The starting design was a 63-residue minibinder that laid a short strand and two helices against its target, a Rieske (2Fe-2S) domain protein from Jonesia. All structures and binding changes described here are computational predictions, not experimental observations.

Target sequence: MSLVLDTPLLSETATVCRVSDLEPGWGVAALLDWGSVALFRTVTGEVFAVDHRCACCGASVVARGIVGDRLVAGVRVPTVACPLHKHVFRLDTGECLTGAPAALPTVTVSVDGDDITIHRPSSV

Starting binder sequence: QYFYGYNMTLEQKKAEMEELKGHFKSKKAMEDFFSWMIDVDRGLSKKDKEEAKKYMYKIIAQQ

Modelled complex:
Amino acid sequence: MSLVLDTPLLSETATVCRVSDLEPGWGVAALLDWGSVALFRTVTGEVFAVDHRCACCGASVVARGIVGDRLVAGVRVPTVACPLHKHVFRLDTGECLTGAPAALPTVTVSVDGDDITIHRPSSV
Amino acid sequence: QYFYGYNMTLEQKKAEMEELKGHFKSKKAMEDFFSWMIDVDRGLSKKDKEEAKKYMYKIIAQQ
């Protein structure tokens, strides 16, 4: 029988807070054993999770970003702007809307009742 | 796992500044961002915000 549990493993999921703990338009950061994740709640109650490191400069600042929205093909999509270099990223896809070559990685988040659970991406 | 944005400790704020200090092109850019970051946080008392700004200037002097 294998003793797999002798070595610490990275968490596959982490329940980090409740939706009611988030203020719409303000980001918070979750520091996990595999990385840092920025969480946002929109005014319509949607929850998004993205890498806390800015795709443009690598700084762990995305949770301090400026939340907004943009019309993309007639659909209003929520966005965050990096507070250092002002590049704007879609929160749903991570696509940069301001011409930066890299997307902001999105992170899978699930909501069960009011509990927010972050799922470790396969890349880490 | 640790969660910040609300009710952060002074020590957590210092650690955040230490992590970010290498990402600024100038002392002025660092001062502007850290001062804003400290001023807008809701979790630090006025005394702790003053201590965080003292720590900010210590970091800036070391650059």

The binder's strand paired with a target strand, Tyr2 and Tyr4 making backbone hydrogen bonds to the target's Leu31 and Ala29. Leu20, His23 and Phe24 of the binder rested on the target loops carrying Ala59 to Val61 and Leu84. The target's Arg64 lay against the binder's Phe33, Trp36 and Met37 and formed a salt bridge with its Glu16, while the binder's Arg42 paired with the target's Glu23. Every replacement was made in the binder, and each mutant was built from and compared with the current lead, initially this design.

The first mutant changed lysine 13 to glycine and histidine 23 to arginine. Lys13 had sat near the like charge of the target's Arg64, and His23 against the target's Ala59. Predicted binding was essentially unchanged, and the lead stayed. Gly13 made no lasting contact, while Arg23 kept Ala59 and hydrogen-bonded to the target's Cys57 backbone. The binder's Leu20 lost the target's Ser60, so gains and losses may have cancelled.

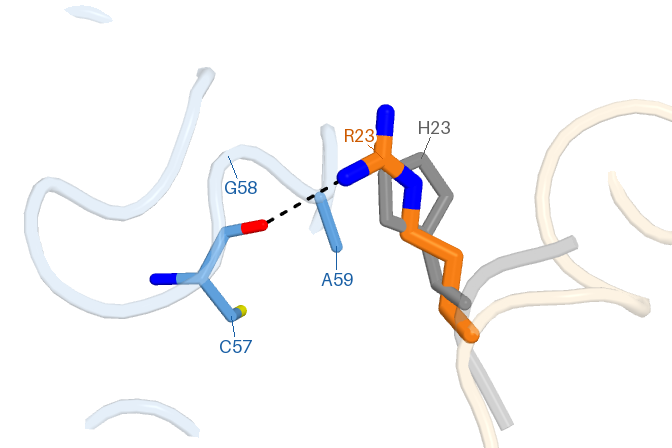
Histidine 23 to arginine, with the old side chain in gray, the new one in orange, and target Cys57, Gly58 and Ala59 in blue. Each close-up shows one of several predicted models, with close polar atoms joined by dashes; the text counts only contacts that most of the models share.

Tyrosine 4 to valine was paired with leucine 20 to tyrosine. Tyr4 had lain on the target's Ala29 and Leu31, and Leu20 on its Ala59, Ser60 and Val61. The pair was computed to be unfavorable. Val4 preserved the strand contacts, and Tyr20 hydrogen-bonded to the Ser60 backbone but left Ala59. The binder's His23 gained contacts, while its Tyr6 and Phe33 lost the target's Glu23 and Leu84, respectively. The bulkier ring at position 20 may have shifted the fit.

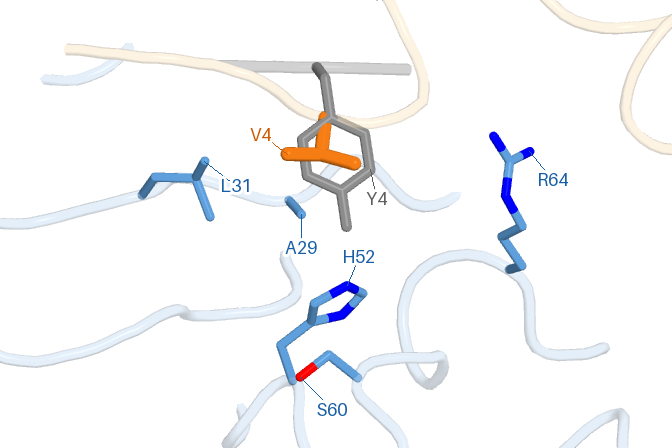
Tyrosine 4 to valine, with target Ala29, Leu31 and His52.

Another mutant combined glutamate 19 to lysine, leucine 20 to alanine and phenylalanine 24 to arginine. Glu19 had hydrogen-bonded to the target's Ser60, Leu20 had covered that same loop, and Phe24 had touched the target's Leu84. It was predicted to bind far worse and could not be placed reliably. Stripping hydrophobic surface from both loops while adding positive charge was a plausible cause.

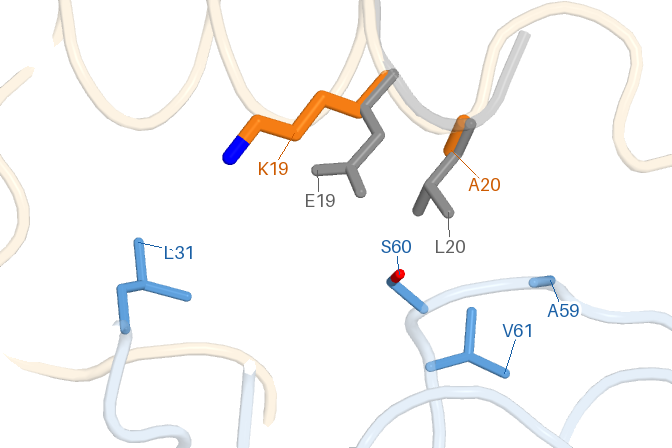
Leucine 20 to alanine and glutamate 19 to lysine, overlaid on the lead's pose, with target Ala59, Ser60 and Val61.

Tyrosine 6 to phenylalanine and glutamate 16 to glutamine altered a hydrogen bond to the target's Glu23 backbone and the salt bridge to its Arg64, respectively. Together they were computed to be strongly unfavorable, with no dependable binding geometry. Both residues kept roughly their shape, which suggested that the lost hydroxyl, the lost charge or both mattered.

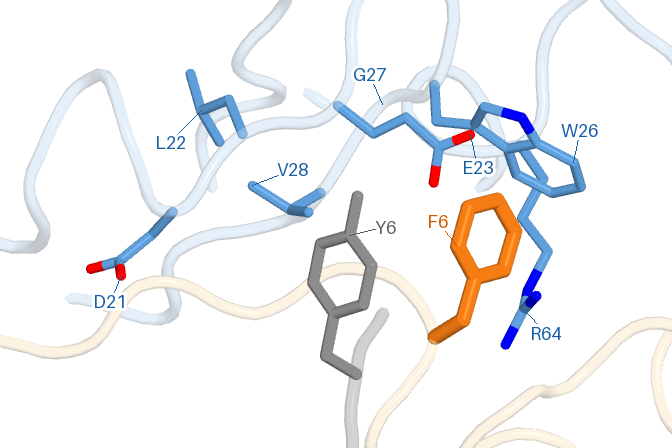
Tyrosine 6 to phenylalanine, overlaid on the lead's pose, with target Glu23 and Trp26.

Lysine 13 to valine came with leucine 20 to alanine, at the positions facing the target's Arg64 and its Ala59 to Val61 loop. This mutant was predicted to bind worse. Val13 had no stable partner and Ala20 only grazed Val61, although the binder's His23 gained a hydrogen bond to the target's Cys57 backbone. Alanine was probably too short to cover the loop.

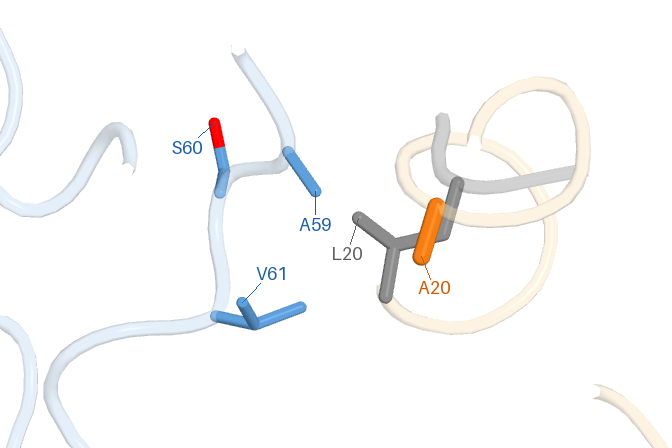
Leucine 20 to alanine, with target Ala59, Ser60 and Val61.

Phenylalanine 3 to valine, lysine 13 to tyrosine and glutamate 16 to leucine were tried together. Phe3 had rested on the target's Cys17, Val28 and Ala30, and the other two had faced its Arg64. The combination was computed to be very unfavorable, and its position on the target was uncertain. Leucine cannot form a salt bridge, a likely cost, though the other replacements may have contributed.

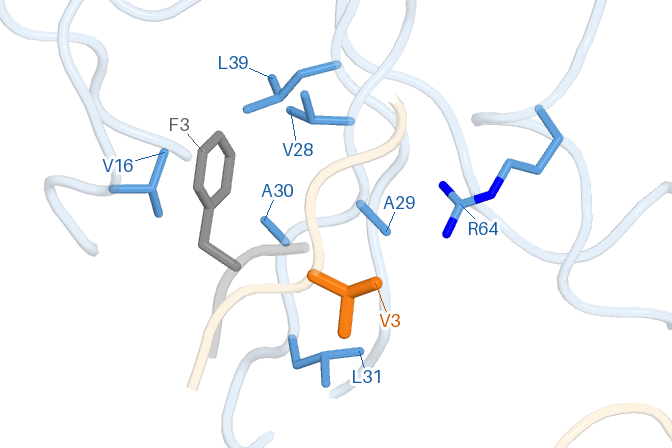
Phenylalanine 3 to valine, with target Val16, Val28 and Ala30.

The next mutant carried glutamate 16 to lysine, leucine 20 to valine and arginine 42 to glutamine. Glu16 and Arg42 had formed salt bridges with the target's Arg64 and Glu23, and Leu20 had lain across its Ser60 loop. Predicted binding was much worse, and no trustworthy complex emerged. Besides the loss of both ion pairs, Lys16 would presumably have repelled Arg64.

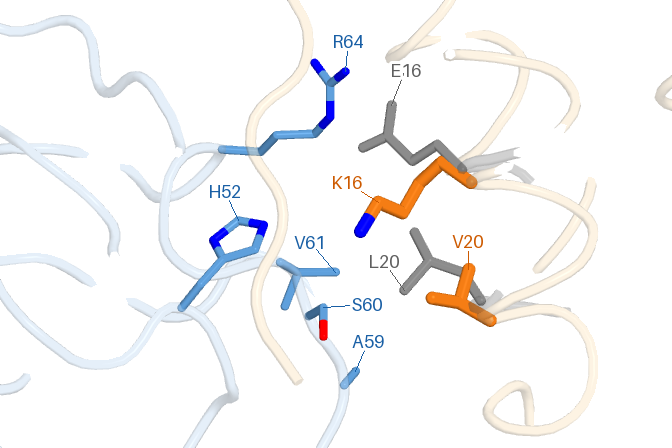
Leucine 20 to valine and glutamate 16 to lysine, overlaid on the lead's pose, with target Val61 and Arg64.

Glutamate 16 to isoleucine and arginine 42 to glutamate involved only those partners of the target's Arg64 and Glu23. This pair was computed to be highly unfavorable and gave no reliable placement. Arg64 would have lost its counter-charge and Glu23 would have faced another acid, which pointed to charge complementarity at one or both sites.

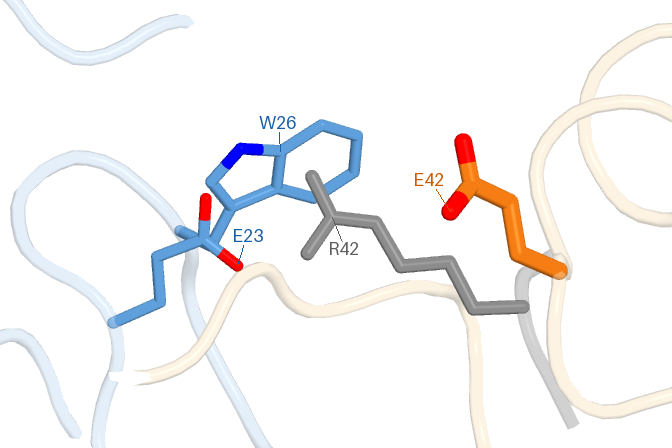
Arginine 42 to glutamate, overlaid on the lead's pose, with target Glu23 and Trp26.

Tyrosine 4 to tryptophan, at the contact with the target's Ala29 and Leu31, was joined by lysine 13 to arginine, near the target's Arg64. The mutant was predicted to bind worse. Trp4 kept the same contacts and Arg13 the same charge conflict, while the binder's Leu20 lost the target's Ser60 and its Trp36 lost Arg64. The larger side chains may have crowded their neighbors.

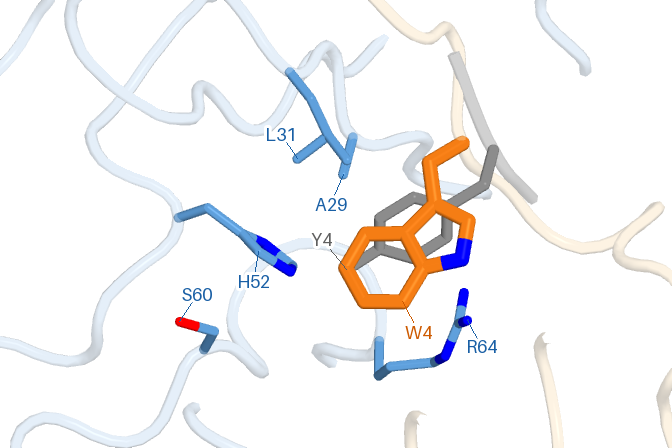
Tyrosine 4 to tryptophan, with target Ala29, Leu31 and Arg64.

Tyrosine 6 to valine and leucine 20 to glutamine changed the residues that met the target's Glu23 backbone and its Ala59 to Val61 loop. Binding was predicted to be far worse, with the binder's location unresolved. Valine could not supply tyrosine's hydrogen bond, and polar glutamine probably suited the largely nonpolar loop poorly.

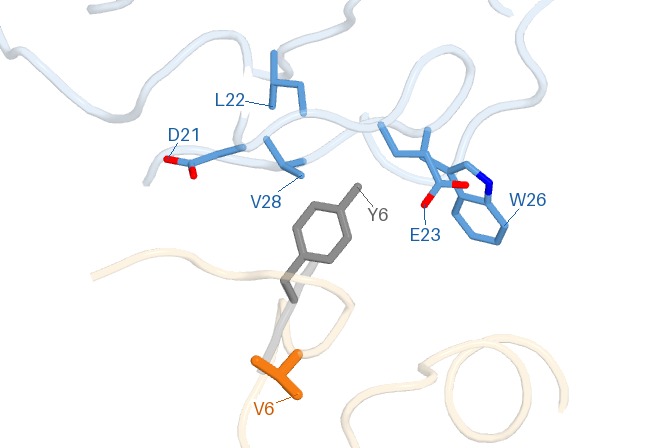
Tyrosine 6 to valine, overlaid on the lead's pose, with target Glu23 and Trp26.

Glutamine 1 to asparagine, phenylalanine 3 to isoleucine and alanine 29 to aspartate followed. Gln1 had touched the target's Leu31 and Leu32, and Phe3 its Cys17, Val28 and Ala30; the binder's Ala29 had no regular partner. The set was computed to be about neutral and was not kept. Asn1 retained only Leu32, Ile3 traded Cys17 for the target's Val16, and Asp29 stayed unengaged. The hydrophobic patch apparently accepted an aliphatic side chain too.

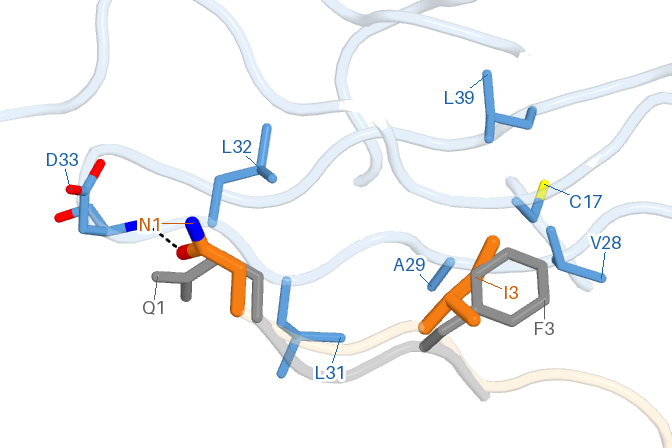
Phenylalanine 3 to isoleucine and glutamine 1 to asparagine, with target Cys17, Val28, Leu31 and Leu32.

Histidine 23 to phenylalanine was combined with lysine 25 to aspartate. His23 had leaned on the target's Ala59, while Lys25 had made no persistent contact. This mutant was predicted to bind better and became the current lead. Phe23 covered the target's Gly58 as well as Ala59, and Asp25 brushed its His85. A nonpolar ring plausibly suited the flat surface left by those small residues, though the two replacements were not separated.

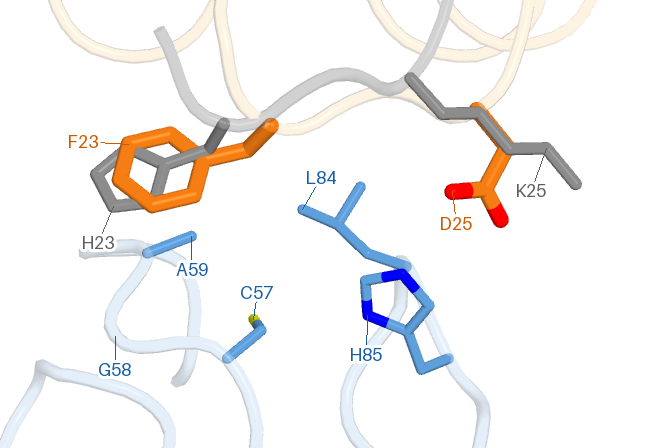
Histidine 23 to phenylalanine and lysine 25 to aspartate, with target Gly58, Ala59 and His85.

In that lead, Gln1 touched the target's Leu32 and Glu19 hydrogen-bonded to its Ser60. Changing glutamine 1 to methionine and glutamate 19 to glutamine left predicted binding about level, so neither was retained. Met1 also reached the target's Val16 and Leu31, and Gln19 bonded to the Ser60 backbone. Extra packing at a mobile chain end was perhaps worth little.

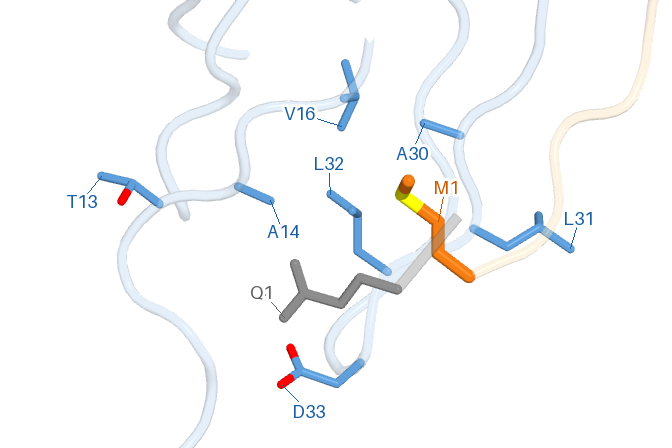
Glutamine 1 to methionine, with target Val16, Leu31 and Leu32.

Tyrosine 2 to phenylalanine accompanied lysine 13 to isoleucine. Tyr2 had both packed against and backbone-bonded to the target's Leu31, and Lys13 still lay near its Arg64. The pair was computed to be favorable and was carried forward. Phe2 stayed on Leu31, though without the backbone bond in this model, and Ile13 just reached Arg64. Relief of repulsion may have helped, but earlier mutants with an uncharged residue 13 had shown no gain, so the credit remained uncertain.

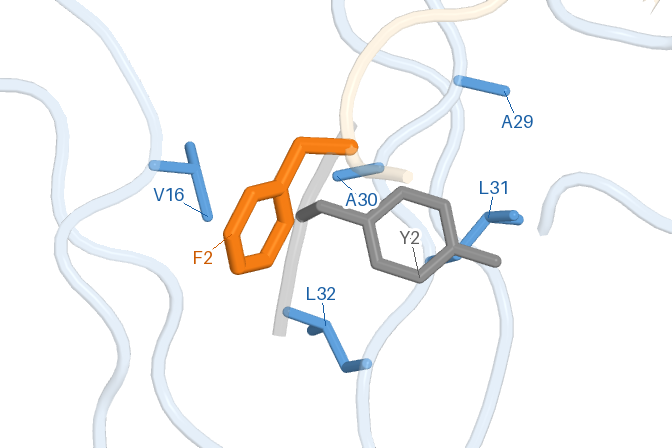
Tyrosine 2 to phenylalanine, with target Ala30, Leu31 and Leu32.

Phenylalanine 3 to isoleucine returned, with tyrosine 6 to asparagine and glutamine 12 to glycine. By now Phe3 lay on the target's Val16, Cys17 and Val28 and Tyr6 on its Trp26, while Gln12 had no consistent contact. The mutant was predicted to bind better and took over as the current lead. Ile3 exchanged Cys17 for the target's Ala30, Asn6 kept Trp26, and Gly12 remained unengaged. The binder's Gln1 gained a hydrogen bond to the target's Thr15 backbone, and its Phe33 and Trp36 reached the target's Val61 and Trp26, respectively. The combination may have let the binder settle closer; Ile3 in other company had brought no gain.

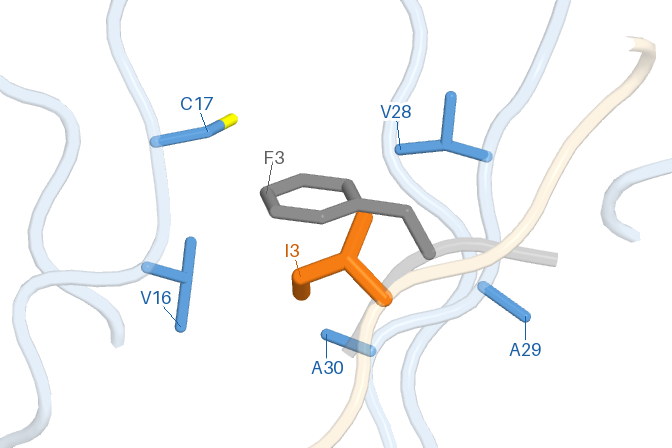
Phenylalanine 3 to isoleucine, with target Val16, Val28 and Ala30.

Phenylalanine 2 to tyrosine, aspartate 25 to lysine and aspartate 41 to asparagine were then introduced. In the lead, Phe2 both packed and backbone-bonded with the target's Leu31, Asp25 hydrogen-bonded to its His85, and Asp41 had no fixed partner. The set was computed to be unfavorable and was dropped. Tyr2 kept its contacts and Asn41 made none, but Lys25 only skimmed His85. That lost hydrogen bond was the most visible candidate for the cost.

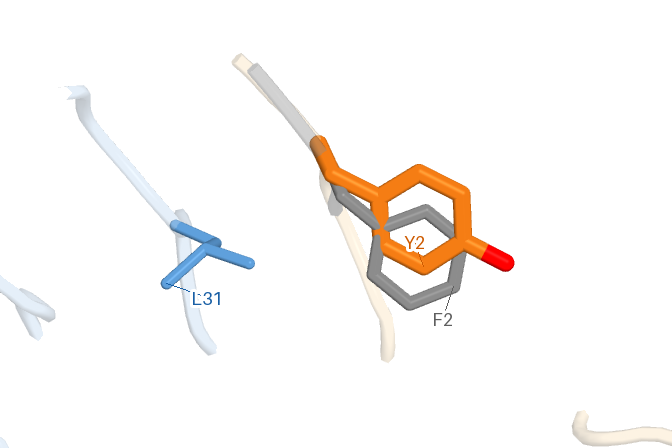
Phenylalanine 2 to tyrosine, with target Leu31.

Asparagine 6 to aspartate and aspartate 25 to leucine changed the residues touching the target's Trp26 and His85. This mutant was predicted to bind far worse. Asp6 still met Trp26 but brought negative charge near the target's Glu23, and Leu25 lay on His85 without a hydrogen bond. The binder's Gln1, Phe33 and Trp36 also lost the target's Val16, Val61 and Trp26, respectively. Repulsion and the missing bond probably loosened the interface together.

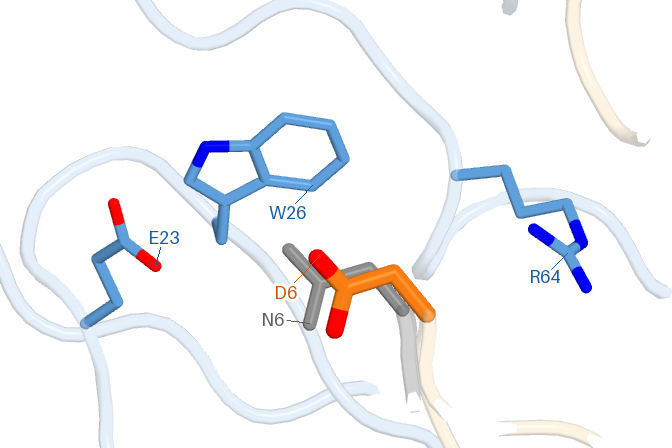
Asparagine 6 to aspartate, with target Glu23, Trp26 and Arg64.

The best design overall was therefore the lead carrying Phe2, Ile3, Asn6, Gly12, Ile13, Phe23 and Asp25. It was predicted to bind far better than the start, with a confidently modelled interface.

Final binder sequence: QFIYGNNMTLEGIKAEMEELKGFFDSKKAMEDFFSWMIDVDRGLSKKDKEEAKKYMYKIIAQQ

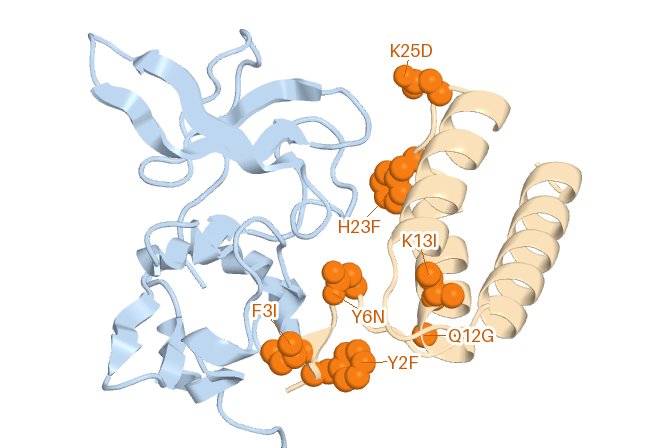
The final complex, with the target in pale blue, the binder in pale orange and the side chains that differ from the start as orange spheres.

The predictions favored a binder strand paired with the target's Ala29 and Leu31, using phenylalanine at position 2, isoleucine at 3 over the target's Val16, Val28 and Ala30, and tyrosine at 4, which finally also hydrogen-bonded to the target's His52. They favored hydrophobic cover for the target loops, with the binder's Leu20 on Val61, Phe23 on Gly58 and Ala59, and Phe24 on Leu84. The target's Arg64 was best served by the binder's Glu16, with Phe33, Trp36 and Met37 packed around it and an uncharged residue at 13. Arg42 suited the target's Glu23, neutral Asn6 its Trp26, and Asp25 its His85.

Since replacements always came in groups, the cautions were inferences too. The predictions argued against giving up the salt bridges at binder positions 16 and 42, placing an acid at 6 or 42 near the target's Glu23, losing the hydrogen bond at 25, or exchanging Leu20 for a smaller, polar or aromatic residue.